Biochemist: Which surface does this minibinder cover on its target, the AlpA family transcriptional regulator from the Pseudomonas aeruginosa group?

The target sequence is: MTVPRRKATPAPVLPEWLSALQICAKYQVSRTTLWRWAKSPDFPAPVRMGRVLRWDAGQVDTFLSKGLSADELCERYQISRTTLWRWTKLPGFPAASGIGRMLRWNPQLVDAFLSRSRPSGTEQDTSA

The 64-residue starting binder is: SNEEEEREERQEREIDRLLKELFEEYPFSEKEKLEITELITNEVVMKGPEGGLKLLKKVIKEYQ

Co-folded model of the target and the binder:
Amino acid sequence: MTVPRRKATPAPVLPEWLSALQICAKYQVSRTTLWRWAKSPDFPAPVRMGRVLRWDAGQVDTFLSKGLSADELCERYQISRTTLWRWTKLPGFPAASGIGRMLRWNPQLVDAFLSRSRPSGTEQDTSA
Amino acid sequence: SNEEEEREERQEREIDRLLKELFEEYPFSEKEKLEITELITNEVVMKGPEGGLKLLKKVIKEYQ
Repeated sequence: MTVPRRKATPAPVLPEWLSALQICAKYQVSRTTLWRWAKSPDFPAPVRMGRVLRWDAGQVDTFLSKGLSADELCERYQISRTTLWRWTKLPGFPAASGIGRMLRWNPQLVDAFLSRSRPSGTEQDTSA
Repeated sequence: SNEEEEREERQEREIDRLLKELFEEYPFSEKEKLEITELITNEVVMKGPEGGLKLLKKVIKEYQ
């Protein structure tokens, strides 16, 4: 007996619409961080649905997948590749996009993670 | 600039504080809380935390 394919979801093709609150929750960022993203000309424009603005989740993911390589992140934060590797293992560290050695991280997501969390071994957070 | 970003973060925290106080002082339904939070969040995304804070203060005055 062969069961016809009934809405397989491993590669969803249907648009997912997100409110601003849902974007903030999904990516663990504040409203103000989302506003900073929205100032980029590359950030997707919302669609107004009633009194609520909605964004296509796939387009937001595409914007966030544009980012810095591991080498560029290391230069930006003045850290070693070993330190970056330790960061990527921390809960809540932003997922990279891409395949294999072509991984990229969105620096705005990394900045937001560091603002919420104080990874041990970071040399930049010395103000205490 | 860092000073500008710090101001924006203070404004963001103030929005959260004022929303909490508003929802503690008046008996809003859960639907009403969501609607107000969405209104302010949309304003922040469109006009920044200063704009969102300005709108929230106007909303609060309507209940005083």

Structural biologist: It covers a helical patch carrying the target's R31, T32, W35 and R36, and extends over a more hydrophobic area that includes A20, L21, L34, L53 and W55. All structures and binding effects here are predictions, so experiments might show something different.

Biochemist: What does the first trial, E12→S, do?

Structural biologist: It is predicted to be deleterious. In the binder's first helix, E12 lies against target S30, R31 and T32, forming a salt bridge with R31 and hydrogen bonds to the side chain and backbone of T32. The variant has no reliable placement on the target, probably because serine lacks the reach and charge for that network.

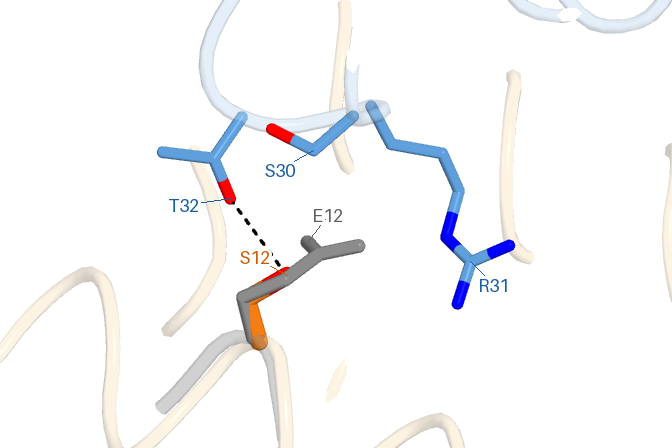
E12→S beside target S30, R31 and T32, with the old side chain gray, the new one orange and target residues blue. Throughout, dashed lines are the polar contacts of just the one model drawn; the text follows the consensus of the predictions, so the two can differ.

Biochemist: How about V44→K, in the second helix?

Structural biologist: Predicted binding is much weaker. V44 rests against target R31, whereas the lysine variant finds no convincing binding mode. Putting a positive charge beside an arginine is a likely cause.

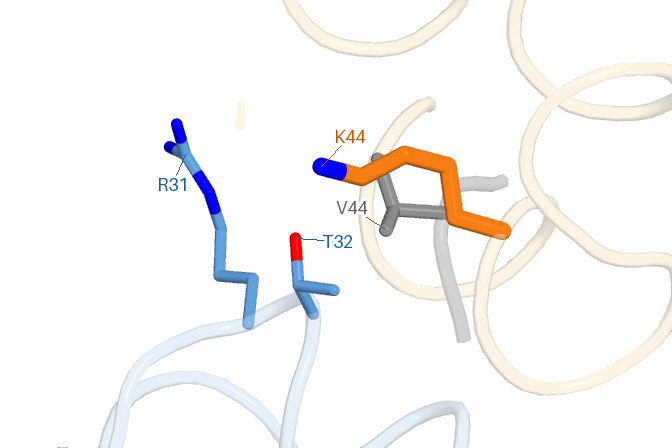
V44→K with target R31 and T32.

Biochemist: And V44→L at the same position?

Structural biologist: That is predicted to be neutral, so the starting design remains the incumbent. Leucine keeps the contact with target R31. Binder M46 gains contact with target P46, while binder E12 and T41 lose target S30 and A20, respectively. A modestly larger aliphatic group seems to fit.

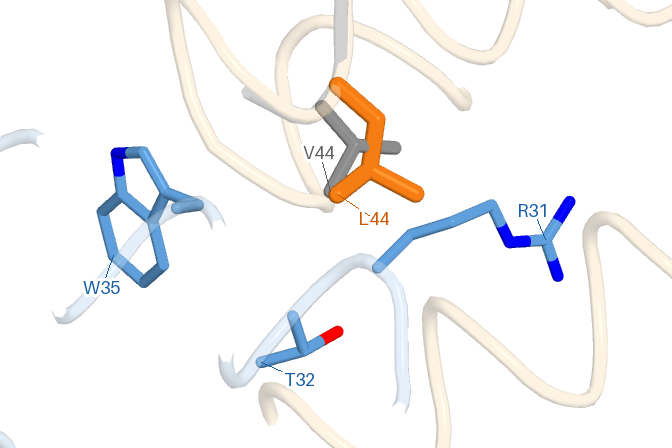
V44→L with target R31, T32 and W35.

Biochemist: What happens with E38→R?

Structural biologist: It scores far below the incumbent. E38, in the second helix, lies against target L21, and with arginine the binder's position becomes uncertain. There is no salt bridge to lose, but nearby target R51 and R54 may repel the new positive charge.

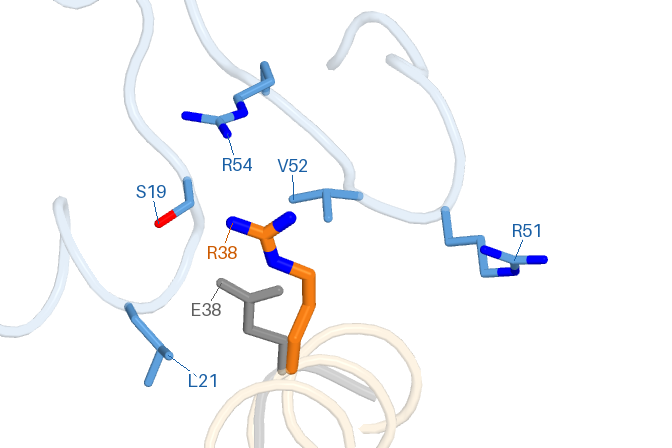
E38→R laid onto the earlier design's pose, with target S19, L21, R51, V52 and R54.

Biochemist: How does E8→W fare?

Structural biologist: Predicted binding is weaker. From the first helix, E8 both touches target W35 and forms a salt bridge with R36. Tryptophan could in principle stack on W35, but no dependable complex emerges, perhaps because it cannot replace the charge pairing.

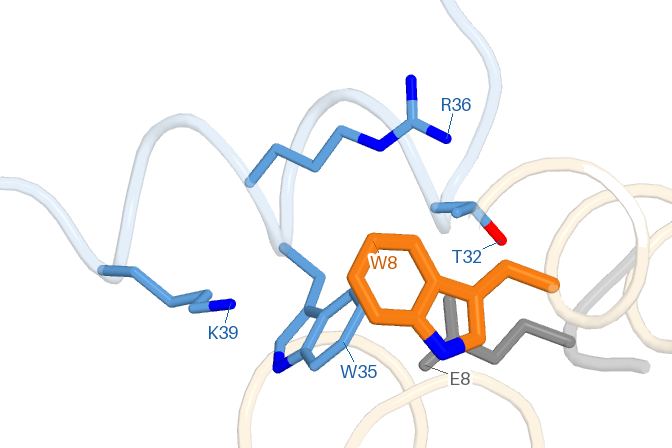
E8→W with target T32, W35, R36 and K39.

Biochemist: What about E5→G, a turn earlier?

Structural biologist: It is predicted to be beneficial and becomes the incumbent. Both glutamate and glycine only graze target R36, so the contacts do not explain the gain.

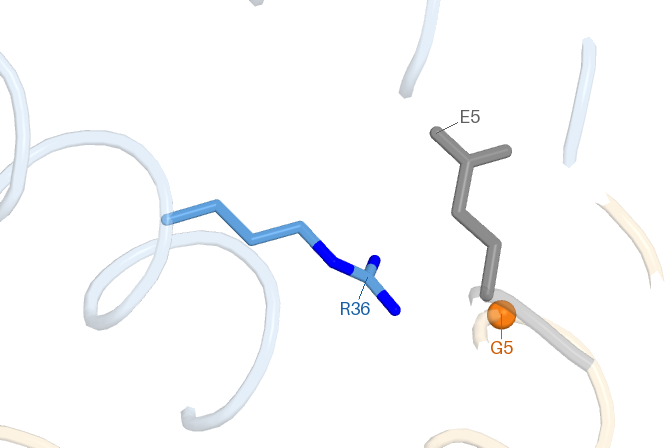
E5→G with target R36.

Biochemist: With G5 carried forward, what does L34→K do?

Structural biologist: The edit is predicted to be strongly deleterious. The binder's L34, in the second helix, makes only marginal contact with target L21, yet the lysine variant cannot be placed reliably. The leucine may support the binder's own fold, or a charge may be unwelcome beside this hydrophobic patch.

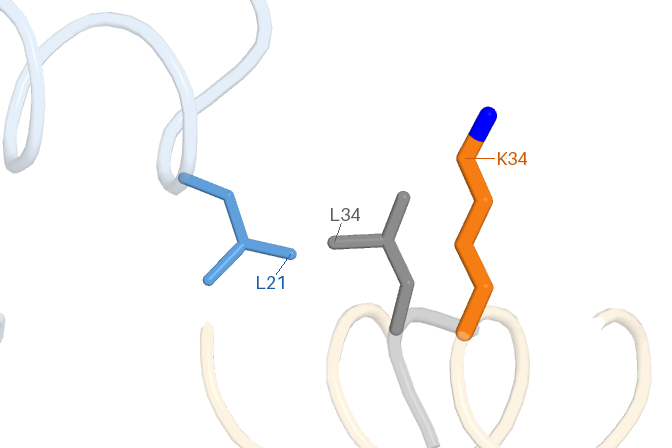
Binder L34→K with target L21.

Biochemist: How does V44→W compare?

Structural biologist: It scores far below the incumbent. Valine's contact with target R31 gives way to an ill-defined complex. Since leucine is tolerated and lysine is not, I infer that this position needs a nonpolar side chain of limited size.

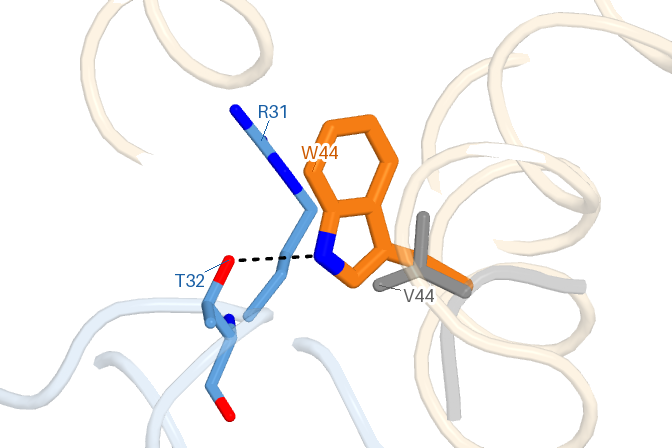
V44→W with target R31 and T32.

Biochemist: Back in the first helix, what about E12→F?

Structural biologist: Predicted binding is much weaker, and the binder has no settled position. A phenyl ring can reproduce neither glutamate's salt bridge to target R31 nor its hydrogen bond to T32, which plausibly accounts for the loss.

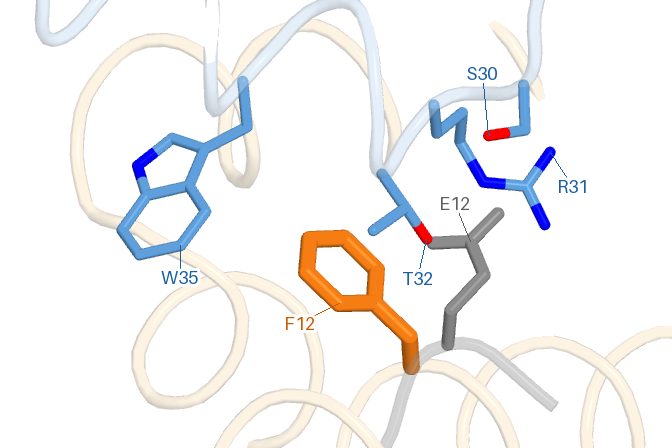
E12→F with target S30, R31, T32 and W35.

Biochemist: What comes of I15→E?

Structural biologist: This is predicted to be strongly deleterious. I15, in the first helix, sits against target R31. An acid might seem a natural partner, but the variant gives no trustworthy bound arrangement. Arginine also has a hydrocarbon stem, and this position may need to offer it a nonpolar surface.

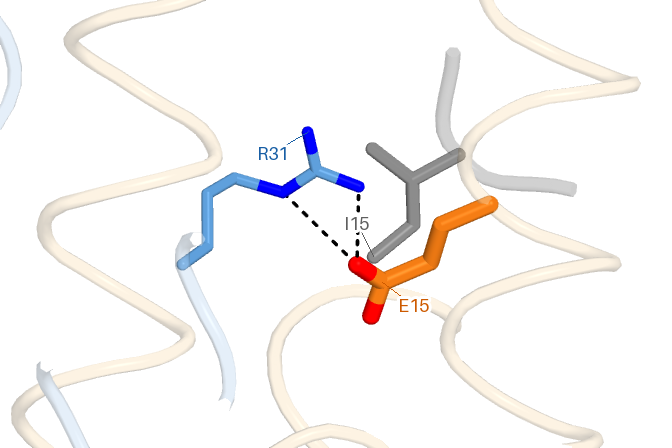
I15→E with target R31.

Biochemist: And E12→L?

Structural biologist: It scores far below the incumbent, with no clear binding mode. Leucine has roughly glutamate's size but no polar group for target R31 or T32. Taken with serine and phenylalanine, this suggests that the carboxylate itself matters.

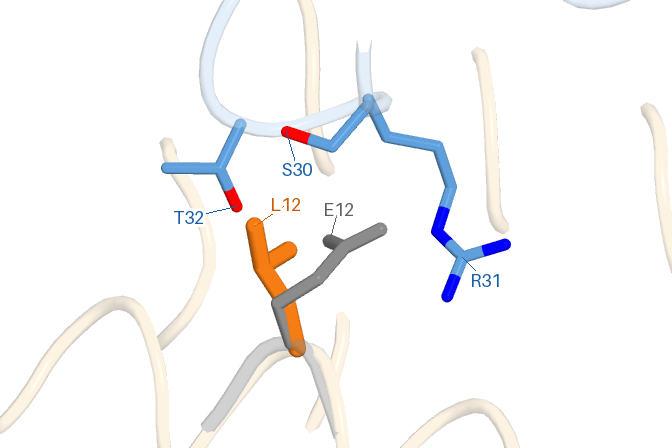
E12→L laid onto the earlier design's pose, with target S30, R31 and T32.

Biochemist: What is the effect of D16→W?

Structural biologist: Much weaker predicted binding. D16 forms a salt bridge from the first helix to target R31, and with tryptophan the complex is uncertain. The cause could be the lost polar partner, the added bulk or both.

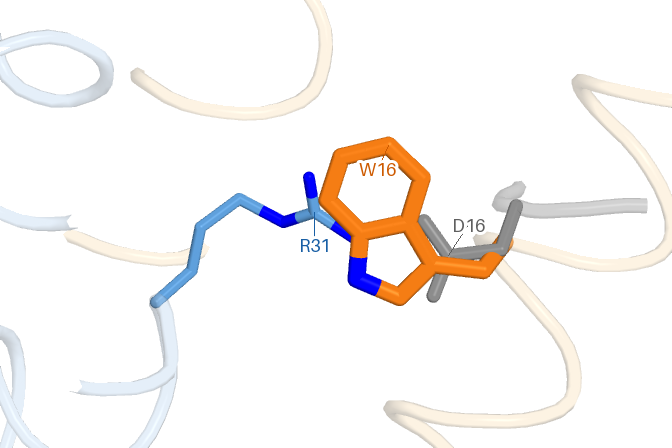
D16→W with target R31.

Biochemist: How about E9→W?

Structural biologist: It scores about level with the incumbent, which stays. E9, also in the first helix, forms a salt bridge with target R36, while tryptophan makes no persistent target contact. That bridge appears dispensable, possibly because binder E8 also pairs with R36.

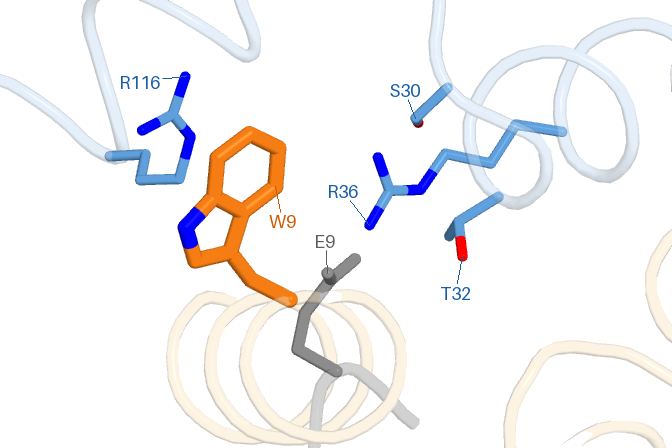
E9→W with target S30, T32, R36 and R116.

Biochemist: And E9→D?

Structural biologist: Predicted binding is stronger, so the incumbent is now E5→G/E9→D. Aspartate keeps the salt bridge to target R36, while binder I15 loses contact with target R31. A shorter acid may give up less flexibility on pairing, but the contacts alone do not account for the improvement.

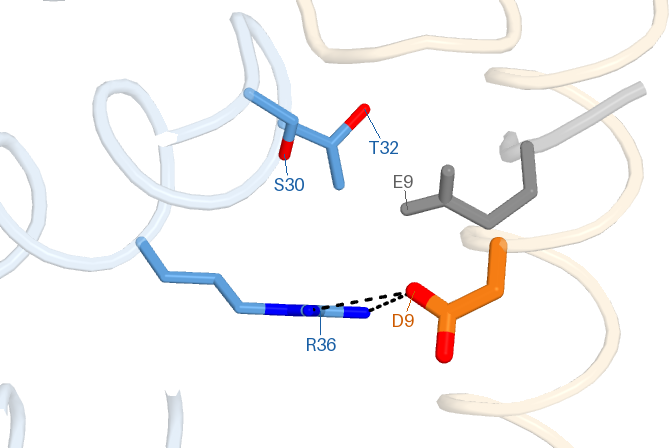
E9→D with target S30, T32 and R36.

Biochemist: What does T37→W do in the second helix?

Structural biologist: It scores below the incumbent. Threonine and tryptophan both lie against target L21, so no lost contact explains this. The large ring may simply fit less comfortably.

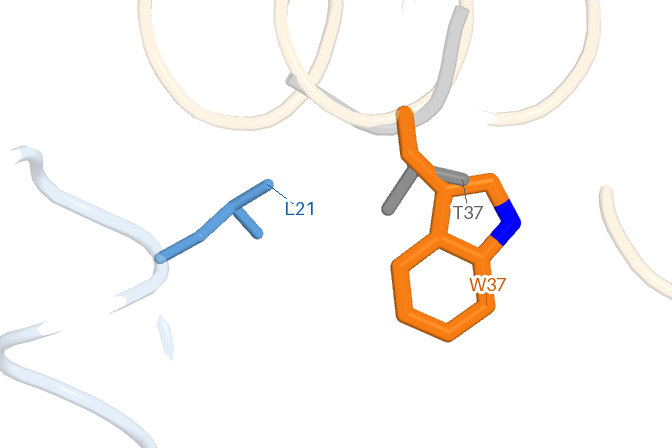
T37→W with target L21.

Biochemist: How does E8→V turn out?

Structural biologist: It is predicted to be deleterious. Valine still touches target W35 but cannot form the salt bridge to R36. That arginine also loses its bridge to binder D9 and a hydrogen bond to the backbone of binder G5. Elsewhere, binder E12 loses contact with target S30, and binder N42 gains contact with target L53. Together with the tryptophan result, this suggests that E8's charge helps hold R36 against the first helix.

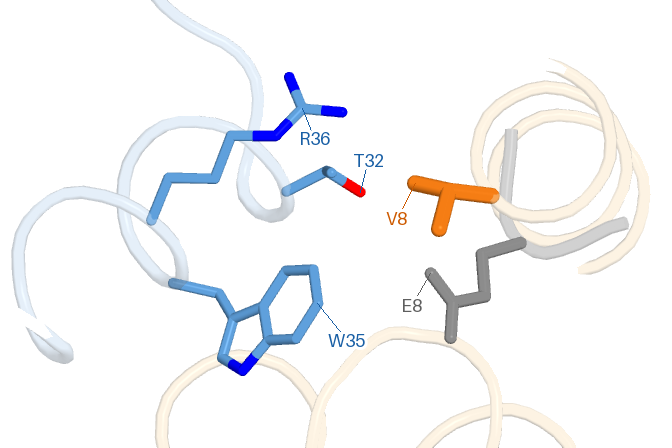
E8→V with target T32, W35 and R36.

Biochemist: What about N42→D?

Structural biologist: It scores above the incumbent and is carried forward. N42, in the second helix, only brushes target A20 and V52. Aspartate settles against L53 in a target strand and hydrogen bonds to its backbone, while binder I15 regains contact with target R31. A carboxylate is a good acceptor for a backbone NH, which may anchor this side of the interface.

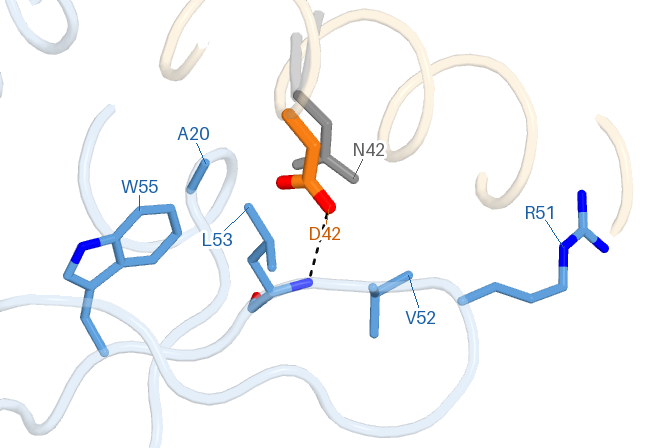
N42→D with target A20, R51, V52, L53 and W55.

Biochemist: What happens with G48→I?

Structural biologist: Predicted binding is much weaker. G48 lies in the loop before the third helix, just skimming target W35, and the isoleucine variant has no reliable placement. A branched side chain may crowd W35 or disfavor a turn that glycine adopts easily.

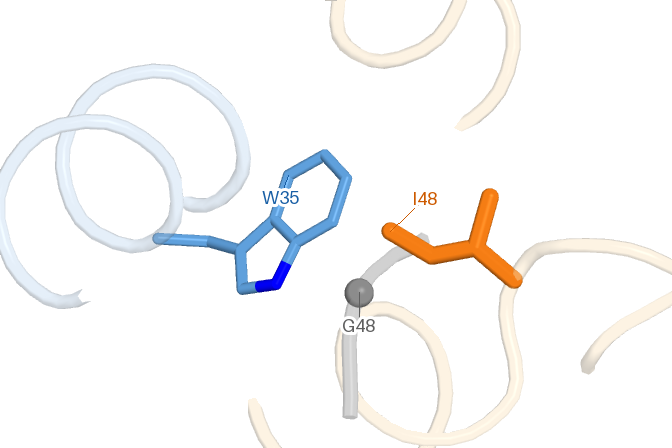
G48→I laid onto the earlier design's pose, with target W35.

Biochemist: And D16→N?

Structural biologist: That is predicted to be neutral, and the incumbent keeps D16. The salt bridge to target R31 becomes a hydrogen bond. Given the large loss with tryptophan, a small polar partner seems to matter more here than a full charge.

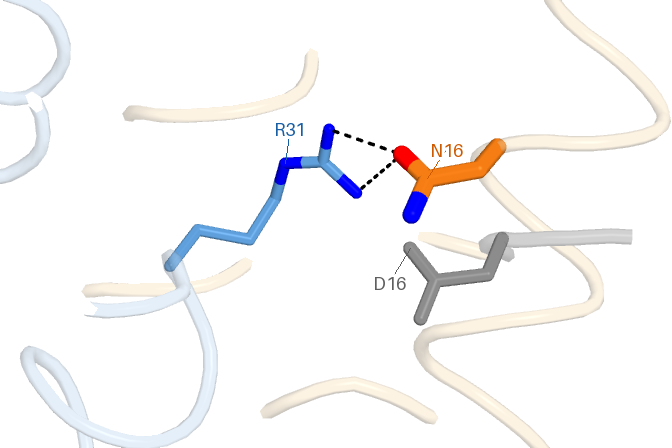
D16→N with target R31.

Biochemist: Which design is best overall?

Structural biologist: E5→G/E9→D/N42→D, which scores far above the starting design and has a confidently predicted interface.

Its sequence is: SNEEGEREDRQEREIDRLLKELFEEYPFSEKEKLEITELITDEVVMKGPEGGLKLLKKVIKEYQ

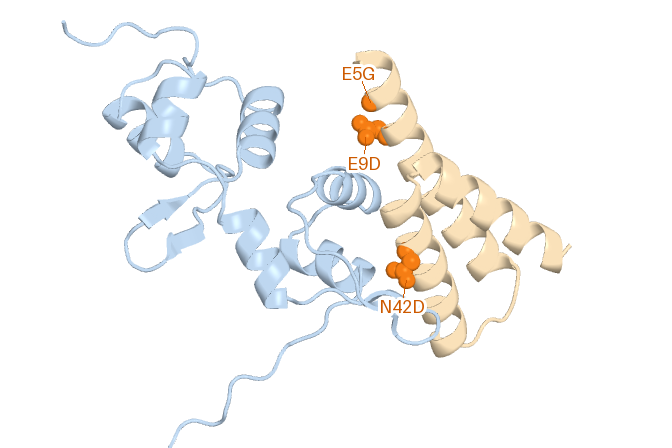
The whole final complex, with the target pale blue, the binder pale orange and the side chains that differ from the start as orange spheres.

Biochemist: So what does this target want from a binder?

Structural biologist: The predictions favor an acidic first helix facing the target's arginines. On the binder, that means glutamate at 12 for target R31 and T32, and glutamate at 8 for target W35 and R36. Position 9 is more forgiving but does best with aspartate, while 16 accepts aspartate or asparagine. Target R31 also appears to want nonpolar neighbors: isoleucine at binder position 15 and valine or leucine at 44.

Along the second helix, the predictions favor aspartate at 42 to meet the backbone of target L53. Binder T37 and E38 cover target L21. Binder T41, V45, M46 and P49 complete the interface, though no trial tests them. Glycine is favored at binder position 5 for unclear reasons.

They disfavor removing the acid at binder position 8 or 12, putting a positive charge at 34, 38 or 44, and putting an acid at 15. Bulk is also best avoided at 16, 37, 44 and the loop position 48.